The target was a phosphoesterase from Lacipirellulaceae.

Target sequence: MRLGLISDTHGHEQLTRQAVRMLESLGVDALLHCGDIGSPEIVEMLAAWRPYYVFGNCDIDRQPLRDAIARWGGVCCEEFADLTLAGERVALLHSHDRQKFRQVIQSDSYALVCYGHTHTAAIDRHGETLVVNPGAIYRANPHSIGLVELPGLDAQIISL

Starting minibinder sequence: GLKEKLEAMKKFFERWDKGFDKQKKKLEKTGNFSPEVEKDMAESGVNQLMNIYGKPFGADDDLQKKLLSKVFNKESFKKAFPEFLKAVEEKHQ

Modelled complex:
Amino acid sequence: MRLGLISDTHGHEQLTRQAVRMLESLGVDALLHCGDIGSPEIVEMLAAWRPYYVFGNCDIDRQPLRDAIARWGGVCCEEFADLTLAGERVALLHSHDRQKFRQVIQSDSYALVCYGHTHTAAIDRHGETLVVNPGAIYRANPHSIGLVELPGLDAQIISL
Amino acid sequence: GLKEKLEAMKKFFERWDKGFDKQKKKLEKTGNFSPEVEKDMAESGVNQLMNIYGKPFGADDDLQKKLLSKVFNKESFKKAFPEFLKAVEEKHQ
Repeated sequence: MRLGLISDTHGHEQLTRQAVRMLESLGVDALLHCGDIGSPEIVEMLAAWRPYYVFGNCDIDRQPLRDAIARWGGVCCEEFADLTLAGERVALLHSHDRQKFRQVIQSDSYALVCYGHTHTAAIDRHGETLVVNPGAIYRANPHSIGLVELPGLDAQIISL
Repeated sequence: GLKEKLEAMKKFFERWDKGFDKQKKKLEKTGNFSPEVEKDMAESGVNQLMNIYGKPFGADDDLQKKLLSKVFNKESFKKAFPEFLKAVEEKHQ
């Protein structure tokens, strides 16, 4: 499974369209949005992958986002998702709740933890857990997405 | 039309203002609210407002840039919002 990671789109349609083209070219099978979605239009643009979404701290007017996610066949996970993808246990959260983020990482219960918020791409390991921030679509230099192969847990950051 | 877009932007701001207060309280209870976080939340509100207006980022850089230059928290956004609505109305006459 080729897992795409996108985060911190903040309603920026032009840069998100660049990310869509990259996700298509890479043959991404599944997509996680790590929060700060920004607008219903972002949800429509990502609809081909029916992503799992979490909300970030900047996703304030949430009901239109829930409605769009449902309309376009995605999964609204509110603020945290505990997933099984290709037999691997995956946590998805934005990480603006720092206590929750530490608890998830320190639990050693996940093969992969995907997060956002910092607008800084990172691939780290905590014990046996791979921890990936794909970077941000909005207000980042460079703008980036993440790619994780499952199983096997090979992660890359792909600049746009 | 323009009248419907202006009303949609007003309704958005009313919901956003209430939602901001709720999210701020949650973040304060866990020690995760800061001037930087507030600025990000307010700027994201501006970006969502620009989407409702129907001018994608890059297509109306001047209006977005002017609004972002004034907005660094909830109160500055609230103060700038009526001026933004007037500017949108004037641009489309």

All structures and binding outcomes here were computed, not measured.

## Mutant 1

Binder Arg15 went to Lys and Asp40 to Leu. The original residues formed salt bridges with target Asp61 and Arg139, respectively. The modelled interaction got much weaker than with the starting design, which remained the baseline. No reliable pose emerged, but leucine cannot pair with arginine, so lost charge attraction may have contributed.

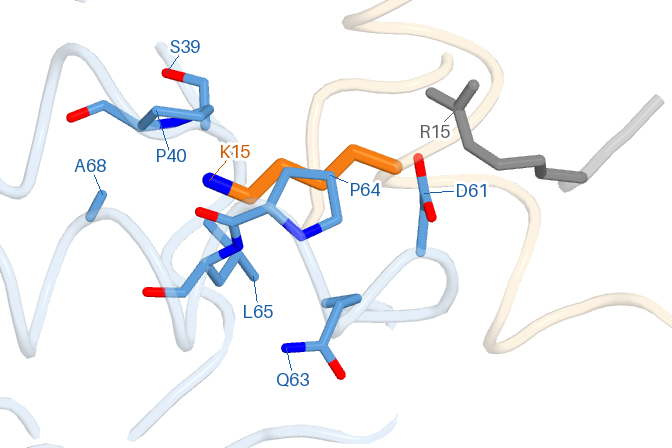
Arg15 to Lys, overlaid on the baseline pose (old side chain gray, new orange), with target residues including Asp61 and Pro64 in blue. Here and below, any dashes link polar atoms that lie close in one sampled model; some don't hold up in repeat predictions, and the text doesn't count them.

## Mutant 2

The binder changes were Trp16 to Phe and Gln48 to Glu. Trp16 rested against target Ile60, while Gln48 grazed target Gly38 and Asp61. This mutant was expected to be a weaker binder. Phe16 still met Ile60, but Glu48 put a negative charge beside Asp61, a repulsion that perhaps outweighed new contacts elsewhere.

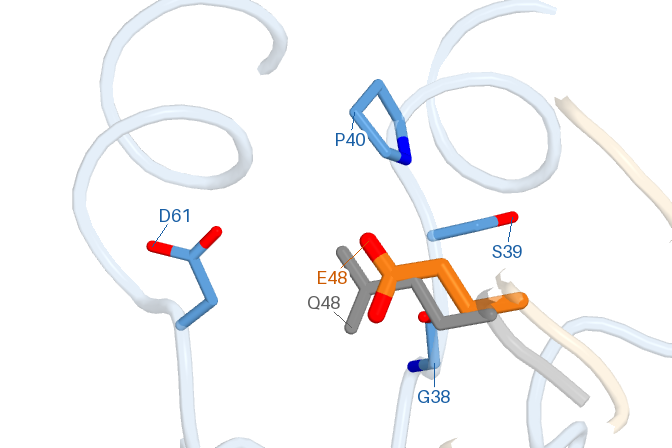
Gln48 to Glu, with target Gly38 and Asp61.

## Mutant 3

Binder Asn32, in a loop brushing target His96, Asp97 and Arg98, went to His, and Gln48, near target Asp61, went to Val. A far weaker binder was expected. It could not be placed confidently, and the light original contacts did not explain the loss.

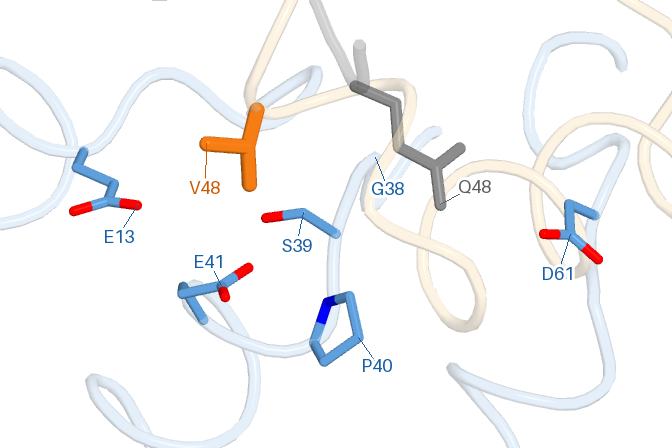
Gln48 to Val, overlaid on the baseline pose, with target Gly38, Pro40 and Asp61.

## Mutant 4

Gly19 to Ser and Gln48 to Leu altered binder residues that skimmed target Ile60 and Asp61, respectively. The modelled interaction weakened sharply. Without a dependable pose, crowding near Ile60 was only one possible cause.

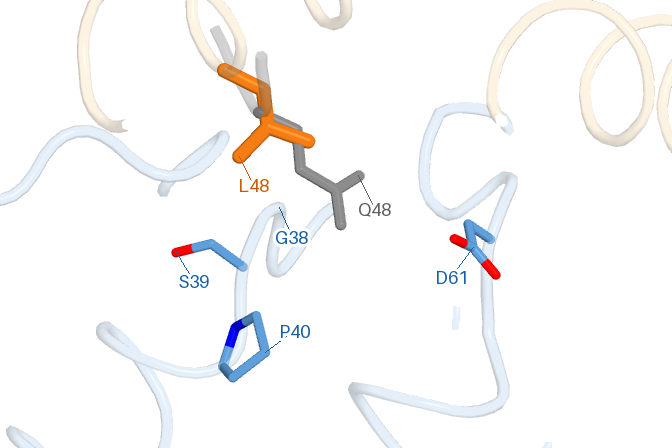
Gln48 to Leu, with target Gly38, Ser39 and Asp61.

## Mutant 5

Binder Asn32, at the fringe of target His96, Asp97 and Arg98, was changed to Ser alone. The modelled interaction stayed about the same, and the change was not kept. Serine only grazed His96 and Arg98, suggesting that neither neutral side chain contributed much.

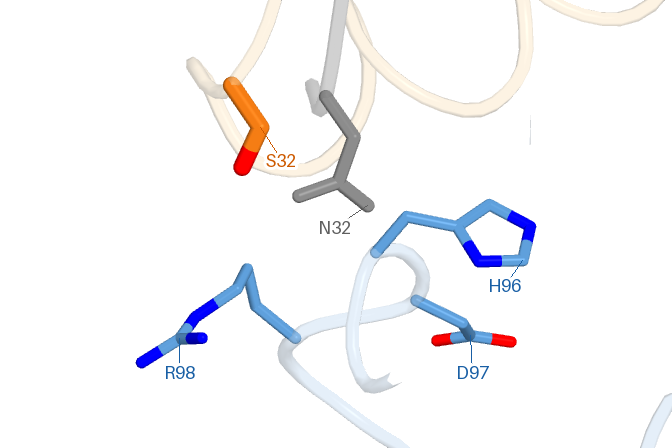
Asn32 to Ser, with target His96, Asp97 and Arg98.

## Mutant 6

This mutant combined Lys26 to Leu with Met41 to Ser. Binder Lys26 paired with target Glu79 while lying near the like-charged Arg62; binder Met41 leaned on target Cys58 and Ile60. The result was expected to be a weaker binder. Its pose was uncertain, but losing the salt bridge or methionine's nonpolar bulk could have been responsible.

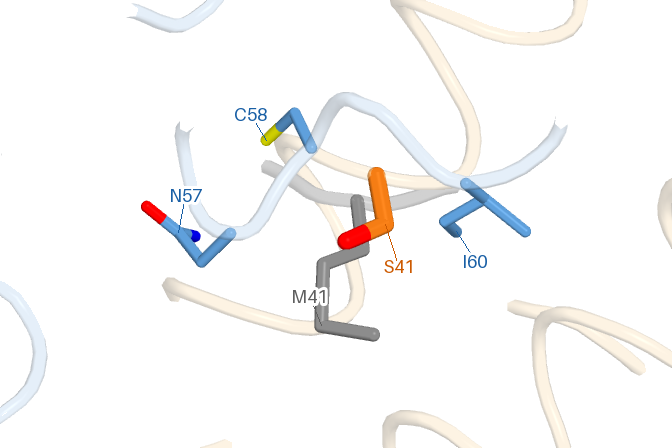
Met41 to Ser, with target Asn57, Cys58 and Ile60.

## Mutant 7

Binder Ser44, against target Cys58, went to Ala, and Gln48, near target Gly38 and Asp61, went to Tyr. The modelled interaction got weaker. No trustworthy pose showed whether the missing hydroxyl or the added ring mattered more.

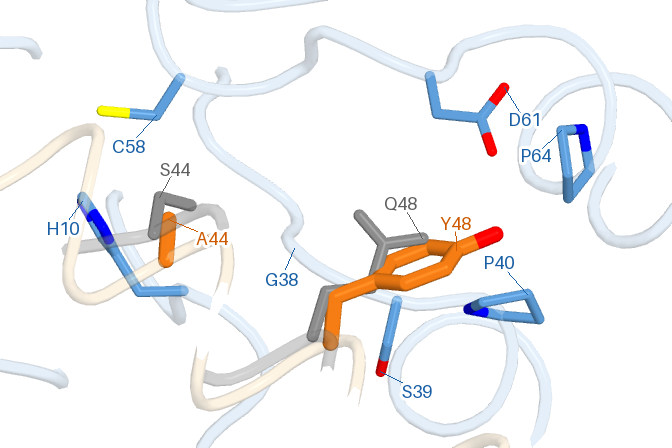
Ser44 to Ala and Gln48 to Tyr, with target His10, Gly38, Cys58 and Asp61.

## Mutant 8

Trp16 to Phe returned, now with Met41 to Val. Both binder residues had pressed against target Ile60, and Met41 also against target Cys58. This pairing was expected to give a much weaker binder. Its placement was unresolved, though shrinking both side chains plausibly left the hydrophobic patch poorly covered.

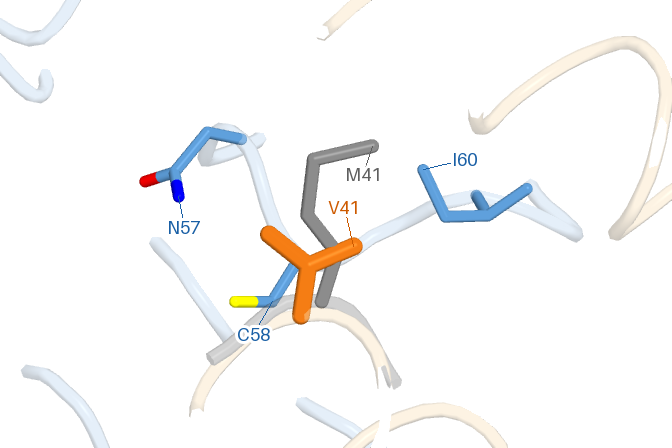
Met41 to Val, with target Cys58 and Ile60.

## Mutant 9

Glu43 to Trp and Ser44 to Trp replaced a binder residue salt-bridged to target Arg139 and another touching target Cys58. The modelled interaction became far weaker. There was no convincing pose; the charge pair was necessarily gone, and two large rings may not have fitted.

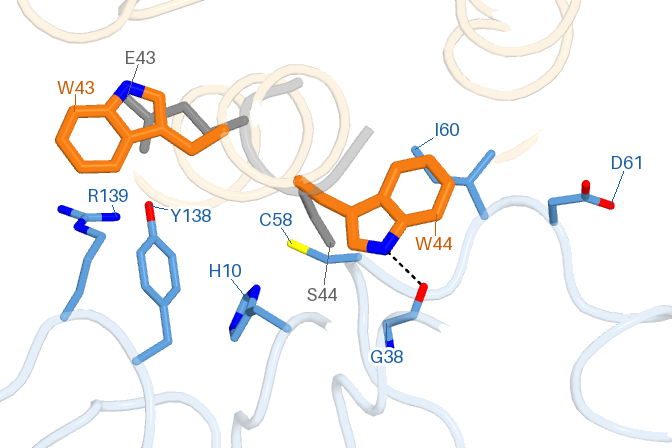
Glu43 to Trp and Ser44 to Trp, with target His10, Cys58, Tyr138 and Arg139.

## Mutant 10

Binder Asn32, lightly touching target His96, Asp97 and Arg98, went to Asp. This mutant was expected to be a stronger binder and became the baseline. Asp32 lay against Arg98 and formed a salt bridge with it. Because aspartate and asparagine are nearly the same size, the added charge was the likely cause.

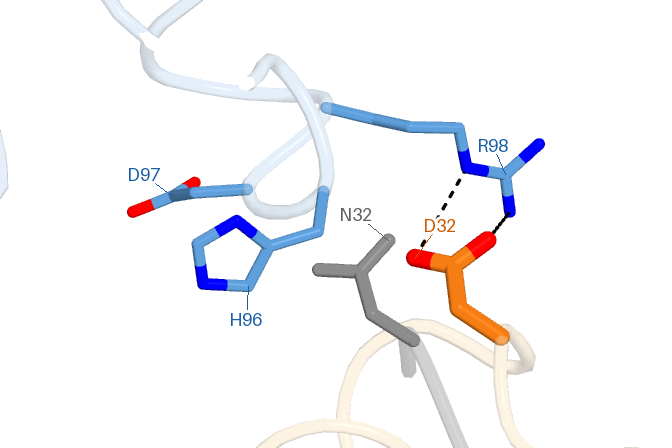
Asn32 to Asp, with target His96, Asp97 and Arg98.

## Mutant 11

Gly19 to Ala added a methyl group where the binder's first helix just reached target Ile60. The modelled interaction got much weaker. Binder Ala19 and Gln23 now pressed on Ile60, and binder Asn51 hydrogen-bonded to target Ser39, but binder Ser44 lost its hydrogen bond to target His10. Even a methyl may have shifted how the helices sat, so new contacts alone were a poor guide.

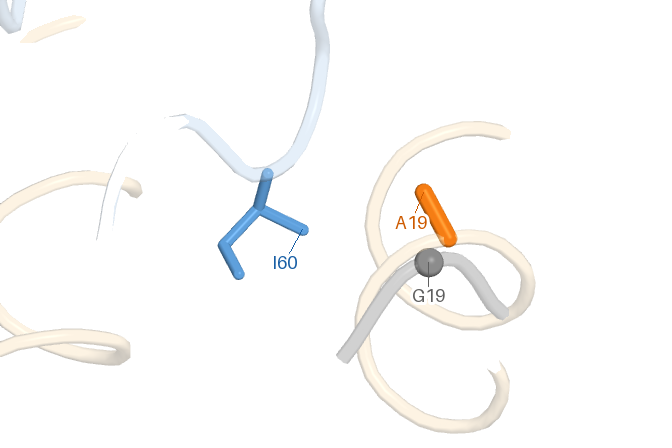
Gly19 to Ala, with target Ile60.

## Mutant 12

The binder's second helix received Gly45 to Ala and Gln48 to Ser. Gly45 had no consistent target contact, while Gln48, in this baseline, hydrogen-bonded to the backbone of target Asp61. The modelled interaction got stronger, and both changes joined Asp32 in the baseline.

Ala45 still had no regular partner, while Ser48 hydrogen-bonded to the backbone of target Gly38. Binder Ser44, Asn47 and Asn51 settled against target His10, Gly11 and Glu13, respectively, although Ser44 lost its hydrogen bond to His10 and binder Glu43 its salt bridge to target Arg139. The shorter serine may have let the helix sit closer, or alanine may have stabilized it; neither change was tested alone.

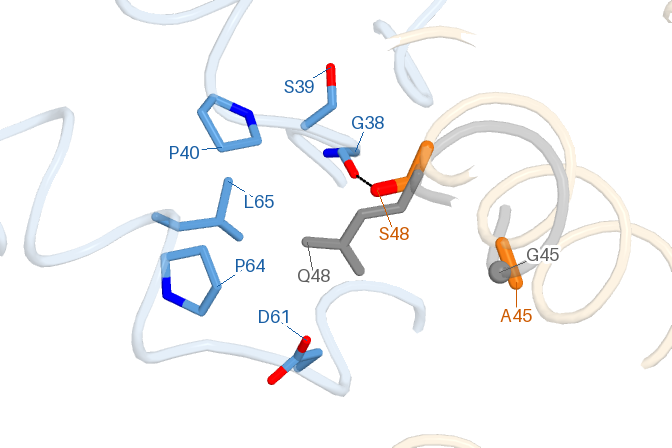
Gly45 to Ala and Gln48 to Ser, with target Gly38, Pro40 and Asp61.

## Mutant 13

Trp16 to Tyr and Phe20 to Leu changed the binder aromatics resting on target Ile60. The expectation was a far weaker binder. No pose was reliable, but the smaller side chains probably covered the isoleucine less well.

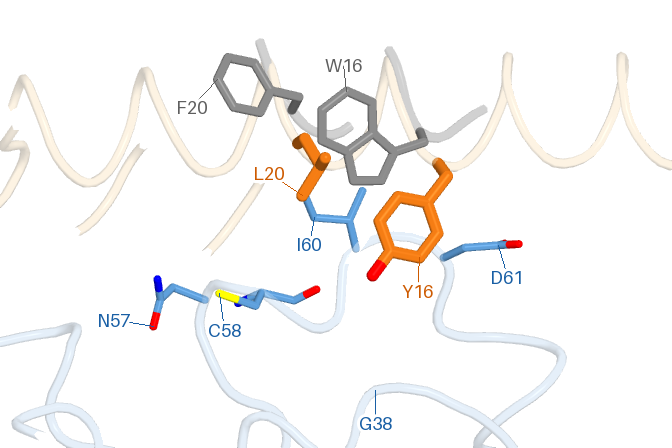
Trp16 to Tyr and Phe20 to Leu, overlaid on the baseline pose, with target Cys58, Ile60 and Asp61.

## Mutant 14

Binder Asp32, by now lying against target Arg98 without a salt bridge, went back to Asn. The modelled interaction was essentially unchanged, and the baseline kept Asp32. Asn32 hydrogen-bonded to the backbone of target His96, while binder Lys55 lost a salt bridge to target Glu13. The value of aspartate's charge apparently depended on the surrounding interface.

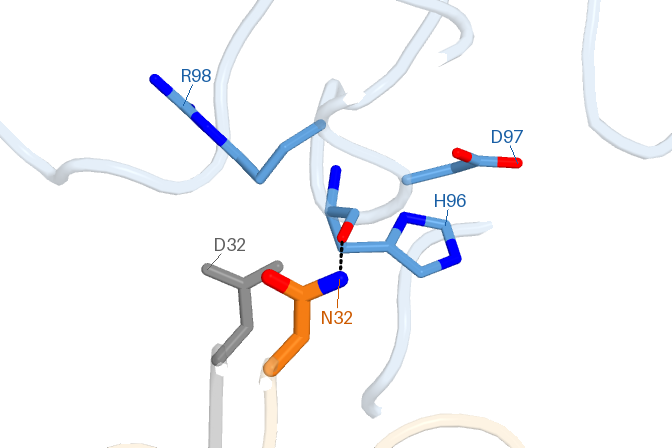
Asp32 to Asn, with target His96, Asp97 and Arg98.

## Mutant 15

Binder Val37, which brushed target Asn57 and His117, went to Ala, and Ser48, hydrogen-bonded to target Gly38, went to Tyr. This mutant was expected to be a much weaker binder. Ala37 skimmed target Asn57 and Cys58, Tyr48 lay on target Ser39 and Pro40, and binder Ser44 no longer rested on target His10. The bulky ring may have propped the helix away, though the alanine could also have contributed.

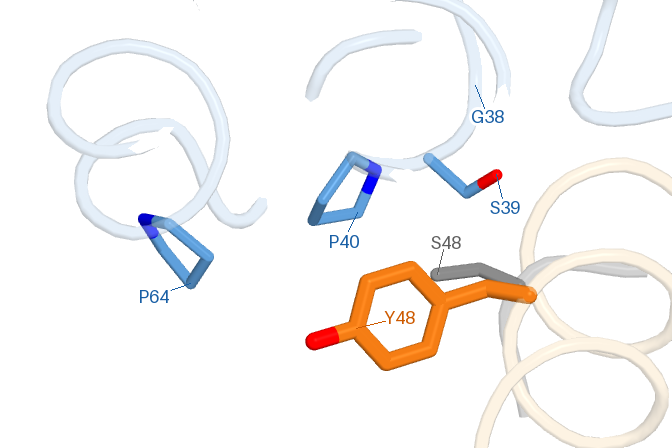
Ser48 to Tyr, with target Gly38, Ser39 and Pro40.

## What the predictions favored

The best design was mutant 12, carrying Asn32 to Asp, Gly45 to Ala and Gln48 to Ser. It was expected to be a far stronger binder than the starting design.

Final sequence: GLKEKLEAMKKFFERWDKGFDKQKKKLEKTGDFSPEVEKDMAESAVNSLMNIYGKPFGADDDLQKKLLSKVFNKESFKKAFPEFLKAVEEKHQ

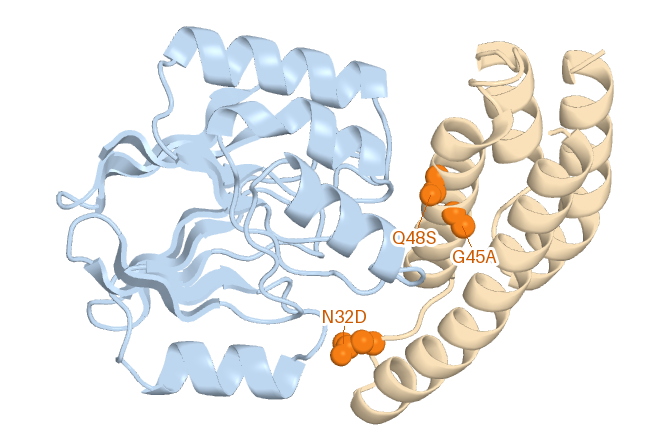
The final complex, with the target pale blue, the binder pale orange and side chains that differ from the start as orange spheres.

The predictions favored large hydrophobic residues over target Cys58 and Ile60, supplied by binder Trp16, Phe20 and Met41, with glycine at binder position 19. Around that patch they favored complementary charges: binder Arg15, Asp40 and Lys55 facing target Asp61, Arg139 and Glu13, respectively. Binder Asp32 near target Arg98 helped initially, although asparagine later served about equally well.

Along the target's His10, Gly11 and Gly38 loops, the favored design used compact polar residues, binder Ser44, Asn47, Ser48 and Asn51, with Ala45 alongside. The clearest change to avoid was a side chain at binder position 19. Mutants with paired changes also argued against shrinking the hydrophobic residues, removing the acid at binder position 40, adding bulk at 44, or placing an acidic, hydrophobic or aromatic residue at 48.